Shaping a nanobody against an EthD family reductase

The starting design is a nanobody that sits against a helical stretch of its target, an EthD family reductase from a Syntrophomonadaceae bacterium. All structures and outcomes here are computed predictions, plausible but untested by experiment.

Target sequence: MVKIGSFYPNGEGATFDMKYYCEVYVPLLREWFGEALKKVVVDQGIYGGEPDAPPFFRAMGQFYFDTEEEGVSAYFSNLSKMAVERPNFTNITPIIQISQVIVEE

Starting nanobody: QVQLQESGGGLVQPGGSLRLSCAASGSSIRNYHLGWYRQPPGKQREWVATITSKGLLVYADSVKGRFAISRDNAKNTVYLQMNDLKPEDTAVYYCNAVNSGGSSWGQGTQVTVSS

Backbone model:
């Protein structure tokens, strides 16, 4: 199982519309990725792990696929659609990471 | 940051072959995911193929078995070999490079498949 993580860094002037992300954007991703998309986890940052740390990420979207090929294909085949939608919910450029799931319970 | 220039497009008969090239400048392509997209007449741009920075090859279903993407990091160039071309493959073909800084696009090269 592979995960494509979308991480939205926190920072001065950063905005993120969580309602739009969850109610509009995620459903569009499910439509575009189709049956290849097995699981979605969306996180909202609260604060960092150090006593005075703000959250490092405003939000995180985690999108799960059975194989690297399916995940990479879903991501790059929809690259332009995702870019068009992004300004509708954030001014943040996400950091993208493709990871292998080693432990899942 | 990376600048991309496609070449190799043209007019070809159905069943024919073309090889597209995308020359990169301004940065090494070594650390990029590289891809080809196409825009058919009157349609939105659609994905064709990607070669990741680690060498994974992925293709749209419509081109699997007919098209082959490759990269030559030493020449700073990405290629698309197109075989068994069909009228439906008629489009402007765009090269794309993606890294942590975002996407870069070429200007496009026209491929026309017609008898």
């Amino acid at each position: 199982m592979v995960k494509i993580g979308s991480f939205y860094p926190n920072g001065e002037g950063a905005t993120f519309d969580m309602k739009y992300y969850c109610e509009v954007y995620v459903p569009l991703l499910r439509e575009w990725f189709g049956e290849a998309l097995k699981k979605v986890v969306v996180d909202q940052g609260i604060y960092g792990g150090e006593p005075d740390a703000p959250p490092f990420f405003r939000a995180m979207g985690q999108f799960y696929f059975d194989t690297e090929e399916e995940g990479v294909s879903a991501y790059f085949s929809n690259l332009s659609k995702m870019a068009v939608e992004r300004p509708n919910f954030t001014n943040i450029t996400p950091i993208i990471q493709i990871s292998q799931v080693i432990v899942e319970e | 940051q990376v600048q991309l220039q496609e070449s190799g497009g043209g007019l070809v008969q159905p069943g024919g072959s073309l090889r597209l090239s995308c020359a990169a400048s301004g940065s090494s392509i070594r650390n990029y995911h590289l891809g080809w997209y196409r825009q058919p007449p009157g349609k939105q741009r659609e994905w064709v193929a990607t070669i990741t920075s680690k060498g994974l090859l992925v293709y749209a279903d419509s081109v699997k078995g007919r098209f082959a993407i490759s990269r030559d990091n030493a020449k700073n160039t990405v290629y698309l070999q197109m075989n068994d071309l069909k009228p439906e493959d008629t489009a402007v073909y765009y090269c794309n490079a993606v890294n942590s800084g975002g996407s870069s696009w070429g200007q496009g090269t026209q491929v026309t498949v017609s008898s």

Numbering runs sequentially along each chain and follows no antibody scheme. The interface centres on target F76. Binder H33 in CDR1, T50 in CDR2, V98 in CDR3 and framework W47 gather around it, while binder Y37 hydrogen bonds to its backbone. W47 also covers target S73 and S77. Further along, binder L56 lies against target E68 and V72, and binder V58 against target E69 and V72. Every replacement is made in the binder, on the best design so far, called the baseline.

Problem: What happens with H33->A + T52->L + V58->I + S103->Y?

Solution: Predicted binding is greatly reduced. The variant cannot be placed reliably, so there are no new contacts to read. Alanine removes the ring that meets target F76, and the larger CDR2 side chains may crowd target V72, but no single cause can be assigned.

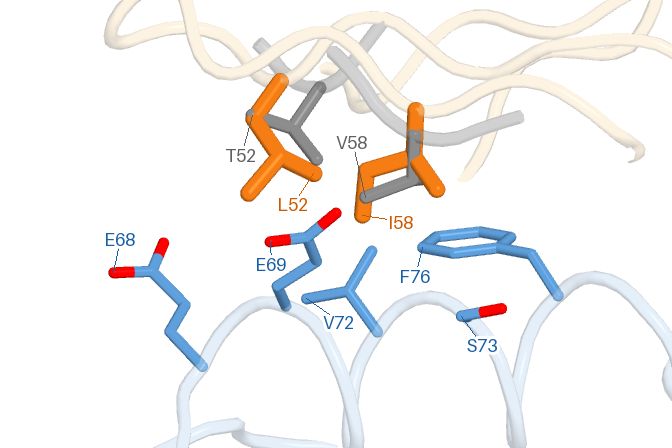
V58->I and T52->L near target E68, E69, V72, S73 and F76, with old side chains gray, new ones orange and target residues blue. Each close-up shows one of several predicted models, with close polar atoms joined by dashes; the discussion ignores those that don't recur across predictions.

Problem: Does the more hydrophobic pair H33->F + T50->L suit this surface?

Solution: It ranks far lower. Both original residues touch target F76, yet making them greasier leaves the binder without a dependable orientation. Perhaps leucine does not fit the space that threonine occupies.

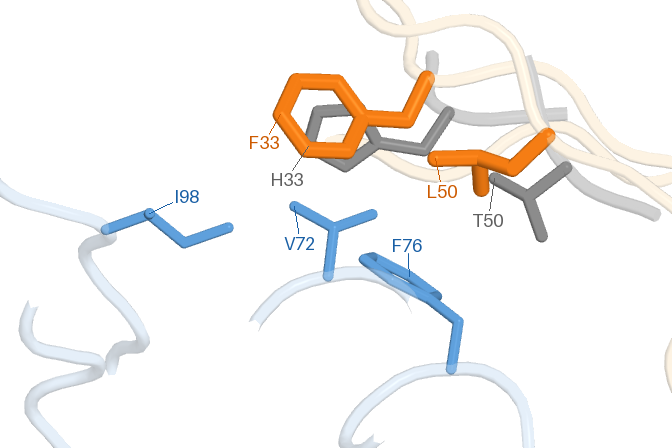
H33->F and T50->L beside target V72, F76 and I98.

Problem: What do you expect from Y32->N + S103->E?

Solution: Predicted binding is essentially unchanged, and the baseline stays. Binder position 32 has no lasting contact in either form. Glutamate at 103 rests against target L79, which serine only grazes, but the added contact brings no evident benefit.

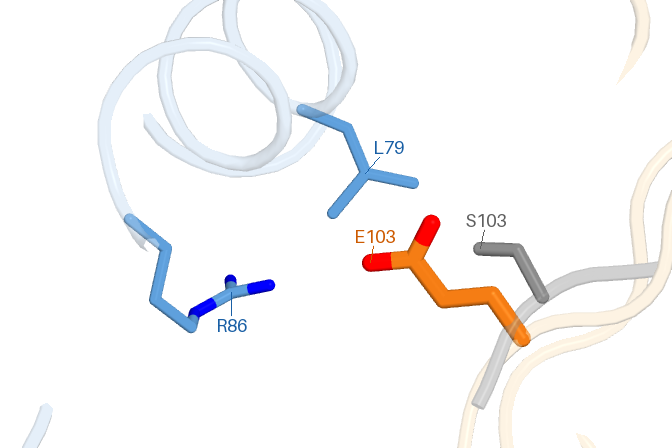
S103->E with target L79 and R86.

Problem: How does T50->I + T52->I + V58->Y + V98->D fare?

Solution: The predicted effect is strongly negative, and no trustworthy arrangement emerges. Aspartate puts a charge where valine meets target F76, which is usually costly beside a nonpolar ring. The added bulk in CDR2 could matter as much.

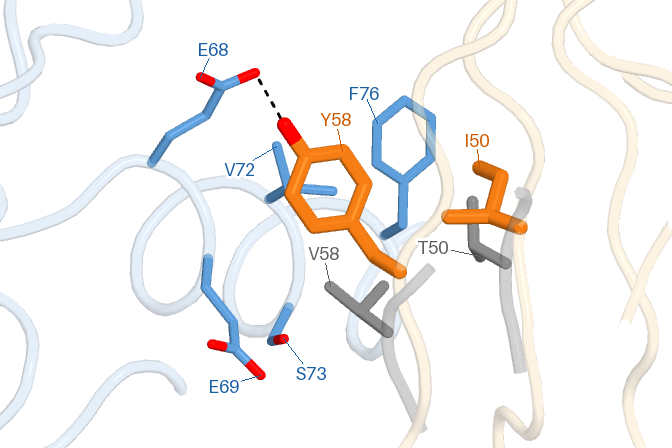
V58->Y and T50->I with target E68, E69, V72, S73 and F76.

Problem: What about V58->I + V98->L, each adding a single carbon?

Solution: This variant is far inferior by the score. The original valines touch target E69 and V72 from position 58, and target F76 from 98. The new contacts are too uncertain to explain the loss, but chemically conservative changes clearly need not be harmless.

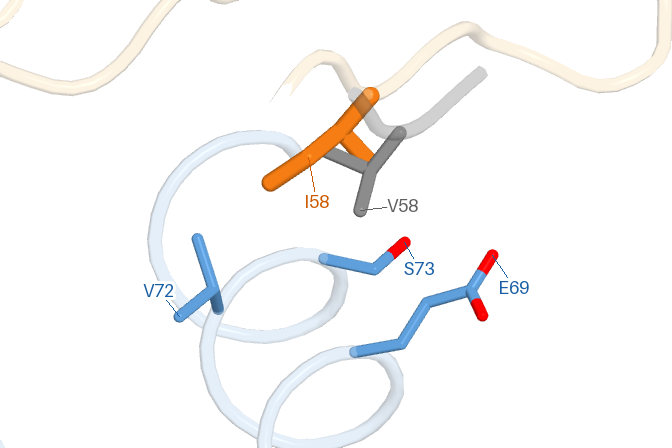
V58->I beside target E69, V72 and S73.

Problem: Where does T50->V + V58->G + N96->L + V98->I rank?

Solution: Far lower, with no settled placement. Glycine removes the side chain lying against target E69 and V72, and valine at 50 removes a hydroxyl near target F76. Either might hurt, though the CDR3 replacements near target F76 and L79 cannot be cleared.

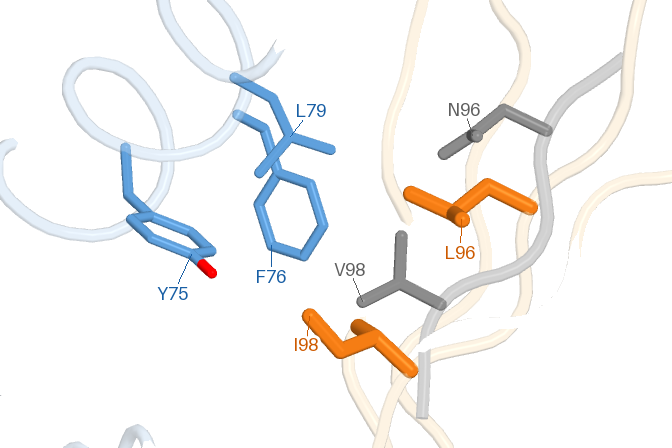
V98->I and N96->L near target Y75, F76 and L79.

Problem: What follows from the polar replacements L56->N + V58->H?

Solution: They are predicted to impair binding severely. Binder N56 hydrogen bonds to target E68, and binder H58 to target E68 and E69 while still touching V72. However, leucine's packing against target E68 and V72 is gone. Exposed hydrogen bonds compete with water, so they may not repay that loss.

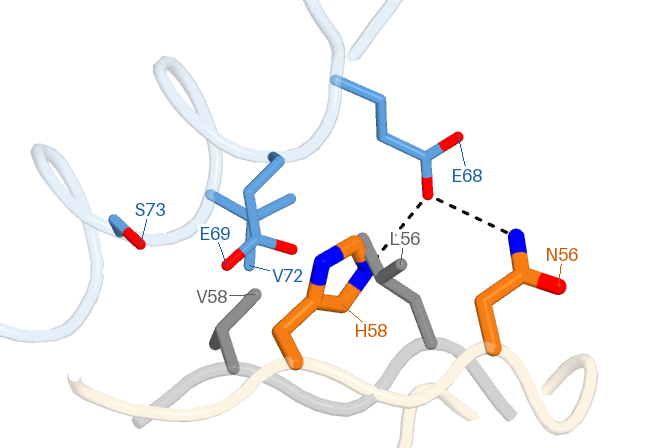
V58->H and L56->N with target E68, E69, V72 and S73.

Problem: How does H33->F + S53->T + G101->R + S103->Q compare?

Solution: It ranks about level and is not kept. Binder F33 retains target F76 and reaches I98, binder Q103 meets target L79, and binder S100 gains a backbone hydrogen bond with target I96. Binder R101 only skims the target, T53 makes no stable contact, and L56 loses target V72. Gains and losses may cancel. Since F33 is tolerated here, T50->L becomes the likelier culprit in their earlier pairing.

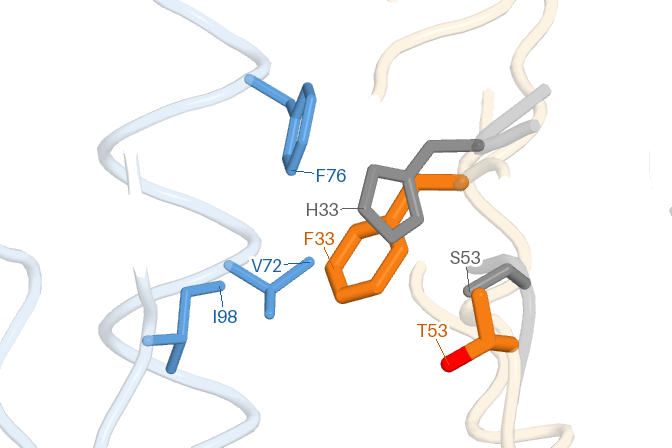
H33->F and S53->T with target V72, F76 and I98.

Problem: What does H33->V + L56->K do?

Solution: Predicted binding falls steeply, and the binder's position becomes uncertain. Lysine might seem a partner for target E68, but it replaces a leucine that also covers the nonpolar target V72. That cost is an inference, because the side chain facing target F76 shrinks too.

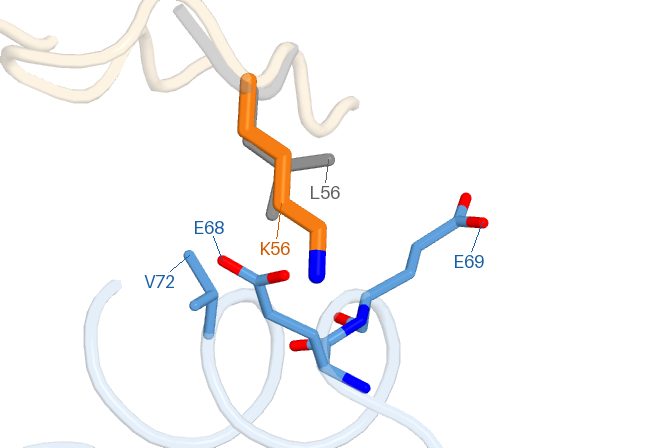
L56->K, with the variant laid onto the earlier design's pose, near target E68, E69 and V72.

Problem: What is the effect of V98->F + S103->P?

Solution: Predicted binding is improved, and this becomes the baseline. Where valine touches only target F76, phenylalanine spans target Y75, F76, L79 and I96, a hydrophobic patch joining helix and strand. Proline, like serine, merely brushes target L79, and binder V58 loses target V72. The aromatic ring is the likely contributor, although it is not tested alone.

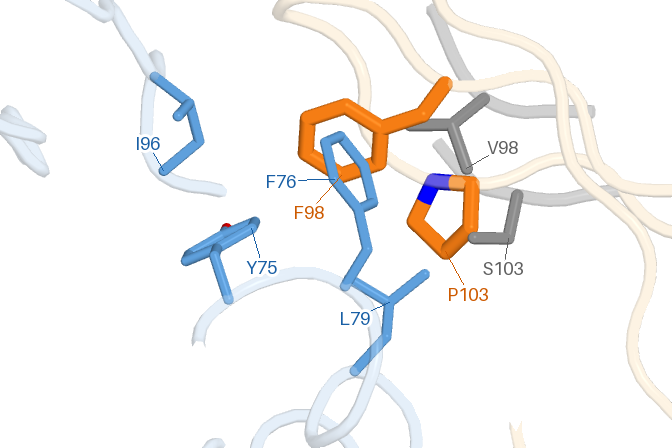
V98->F and S103->P with target Y75, F76, L79 and I96.

Problem: On this baseline, what comes of H33->V + G101->Y?

Solution: The variant ranks higher, and both replacements are carried forward. Local contacts explain little: valine still meets target F76, and tyrosine, like glycine, only grazes target T93. Elsewhere, binder T50 gains target V72, binder L56 gains target E69, and binder S100 bonds backbone to backbone with target I96, suggesting a subtle reseating. Valine at 33 is thus acceptable, at least in this setting.

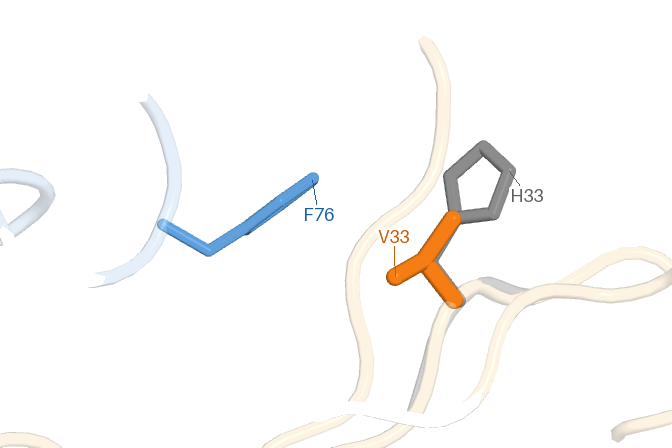
H33->V beside target F76.

Problem: How does V33->I + S100->P turn out?

Solution: The predicted effect is neutral, so the baseline stands. Isoleucine touches target F76 as valine does, and proline keeps the backbone bond with target I96. Proline has no amide hydrogen, so position 100 presumably contributes its carbonyl oxygen.

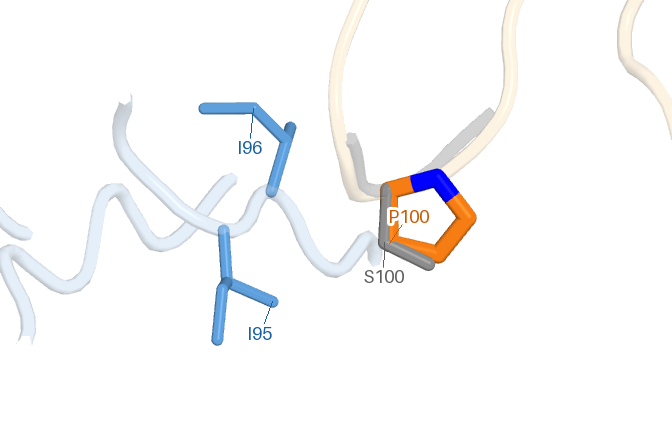
S100->P with target I95 and I96.

Problem: What would you predict for V33->Y + S53->T?

Solution: It is superior by the score and becomes the baseline. Binder Y33 lies against target F76 and I98 and hydrogen bonds to target E68, a good match for a ring with a polar tip. Binder V58 picks up target V72 and S73, and binder P103 engages target L79, while binder T52 loses target V72. With binder T53 still lacking a steady partner, tyrosine is the more plausible source of the gain.

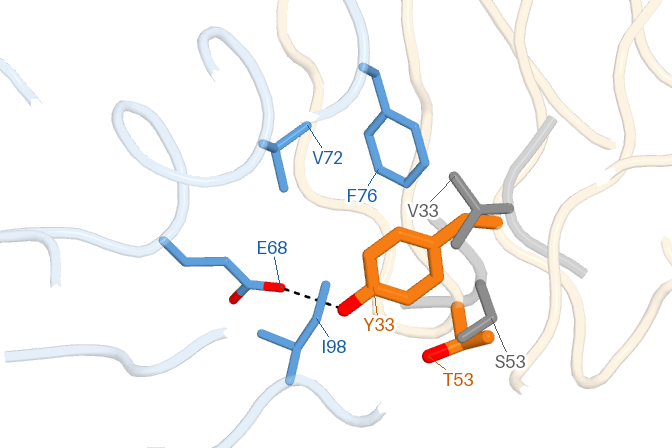
V33->Y and S53->T with target E68, V72, F76 and I98.

Problem: Where does L56->S + F98->Y + Y101->L + P103->I land?

Solution: Far below the baseline. Binder Y98 keeps the ring's contacts and adds a hydrogen bond to target Y75, binder I103 retains target L79, and binder K64 gains a salt bridge with target E69. But binder S56 trades packing against target E68 and E69 for a hydrogen bond to E68, and binder L101 loses the contact that Y101 by now makes with target I95. The bonds from binder Y33 to target E68 and from binder S100 to target I96 also vanish. These losses apparently outweigh the new polar contacts.

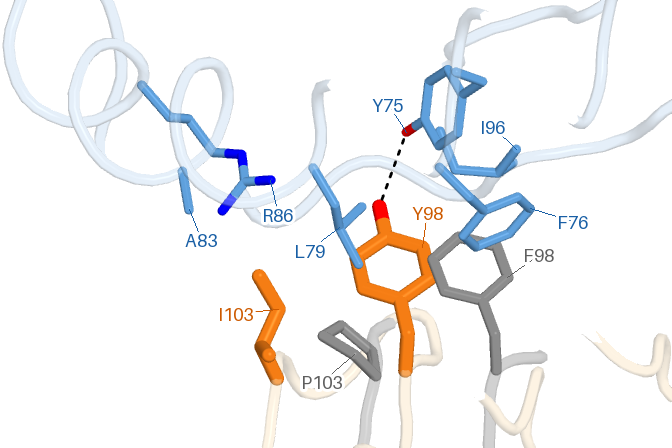
F98->Y and P103->I with target Y75, F76, L79, A83, R86 and I96.

Problem: What happens when R30->S + K54->S removes two positive charges?

Solution: Predicted binding stays about the same, and neither replacement is adopted. Neither original residue holds a stable contact, and serine at 54 only brushes target E68, so these charges seem peripheral.

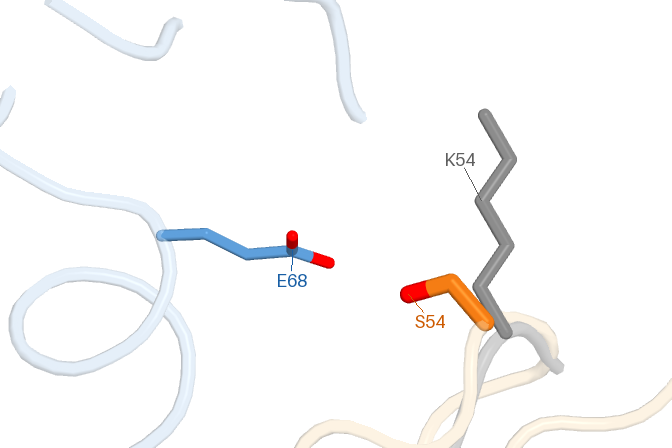
K54->S near target E68.

Problem: How does V58->K + Y101->T perform?

Solution: The predicted effect is large and negative, with no reliable complex to inspect. Binder V58 fits against target E69, V72 and S73, and binder Y101 against target I95. Any attraction between lysine and the glutamate seems insufficient to offset disturbing those contacts.

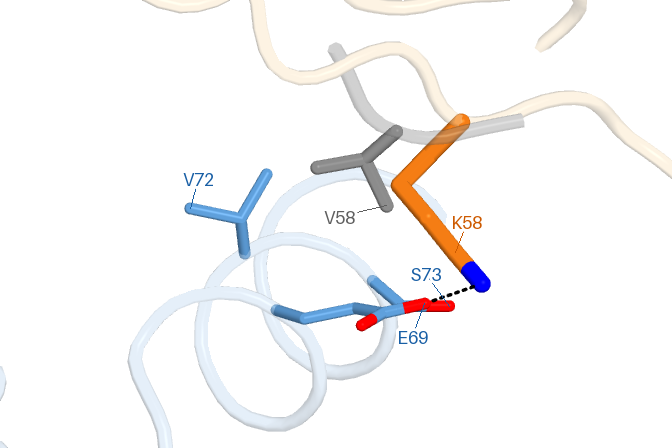
V58->K beside target E69, V72 and S73.

Problem: What results from Y33->N + V58->Y?

Solution: It ranks much lower, and its placement is unresolved. Asparagine lacks the ring that spans target F76 and I98, while tyrosine at 58 may fit poorly against the target helix. Either or both could be responsible.

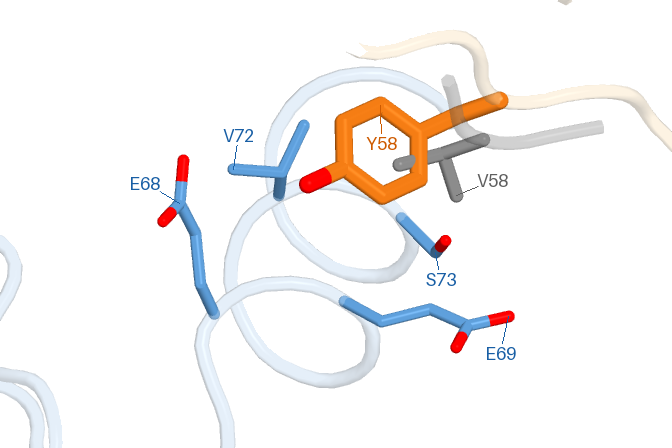
V58->Y with target E68, E69, V72 and S73.

Problem: What do you make of I29->V + Y32->N + L57->K + P103->Y?

Solution: It is predicted to improve binding, and all four replacements are kept. Tyrosine at 103 takes over proline's contact with target L79, perhaps offering a broader face. Lysine at 57 lightly touches target E69, where its charge may help, while binder positions 29 and 32 still make no lasting contact. The contacts do not single out a cause.

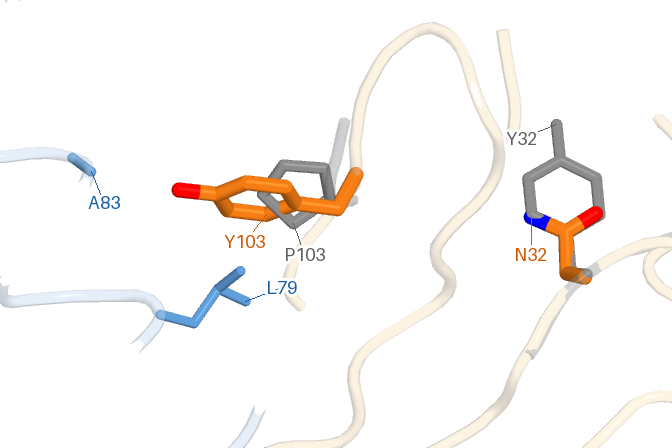
P103->Y and Y32->N with target L79 and A83.

This last variant is the best overall and ranks far above the start. It carries I29->V + Y32->N + H33->Y + S53->T + L57->K + V98->F + G101->Y + S103->Y.

Final nanobody: QVQLQESGGGLVQPGGSLRLSCAASGSSVRNNYLGWYRQPPGKQREWVATITTKGLKVYADSVKGRFAISRDNAKNTVYLQMNDLKPEDTAVYYCNAFNSYGYSWGQGTQVTVSS

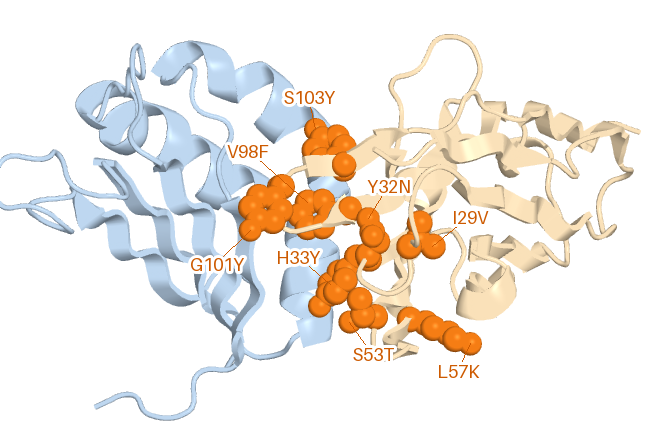
The whole final complex, with the target pale blue, the binder pale orange and side chains that differ from the start as orange spheres.

What, then, does this target want? The predictions favor enclosing target F76 with binder Y37, W47 and T50, together with aromatic rings at 33 and 98. Tyrosine at 33 also reaches target I98 and E68, while phenylalanine at 98 extends to target Y75 and I96. Alongside this core, they favor a backbone hydrogen bond from binder position 100 to target I96, which serine or proline can supply, with binder Y101 against target I95 and binder Y103 against target L79. Position 103 accepts varied side chains.

The predictions also favor keeping the binder's small T50 and nonpolar L56 and V58 against the target helix. Every variant that alters one of them ranks far lower, although always with other replacements present. On that evidence, avoid resizing these side chains or exchanging their close fit for polar or charged groups simply because target glutamates lie nearby.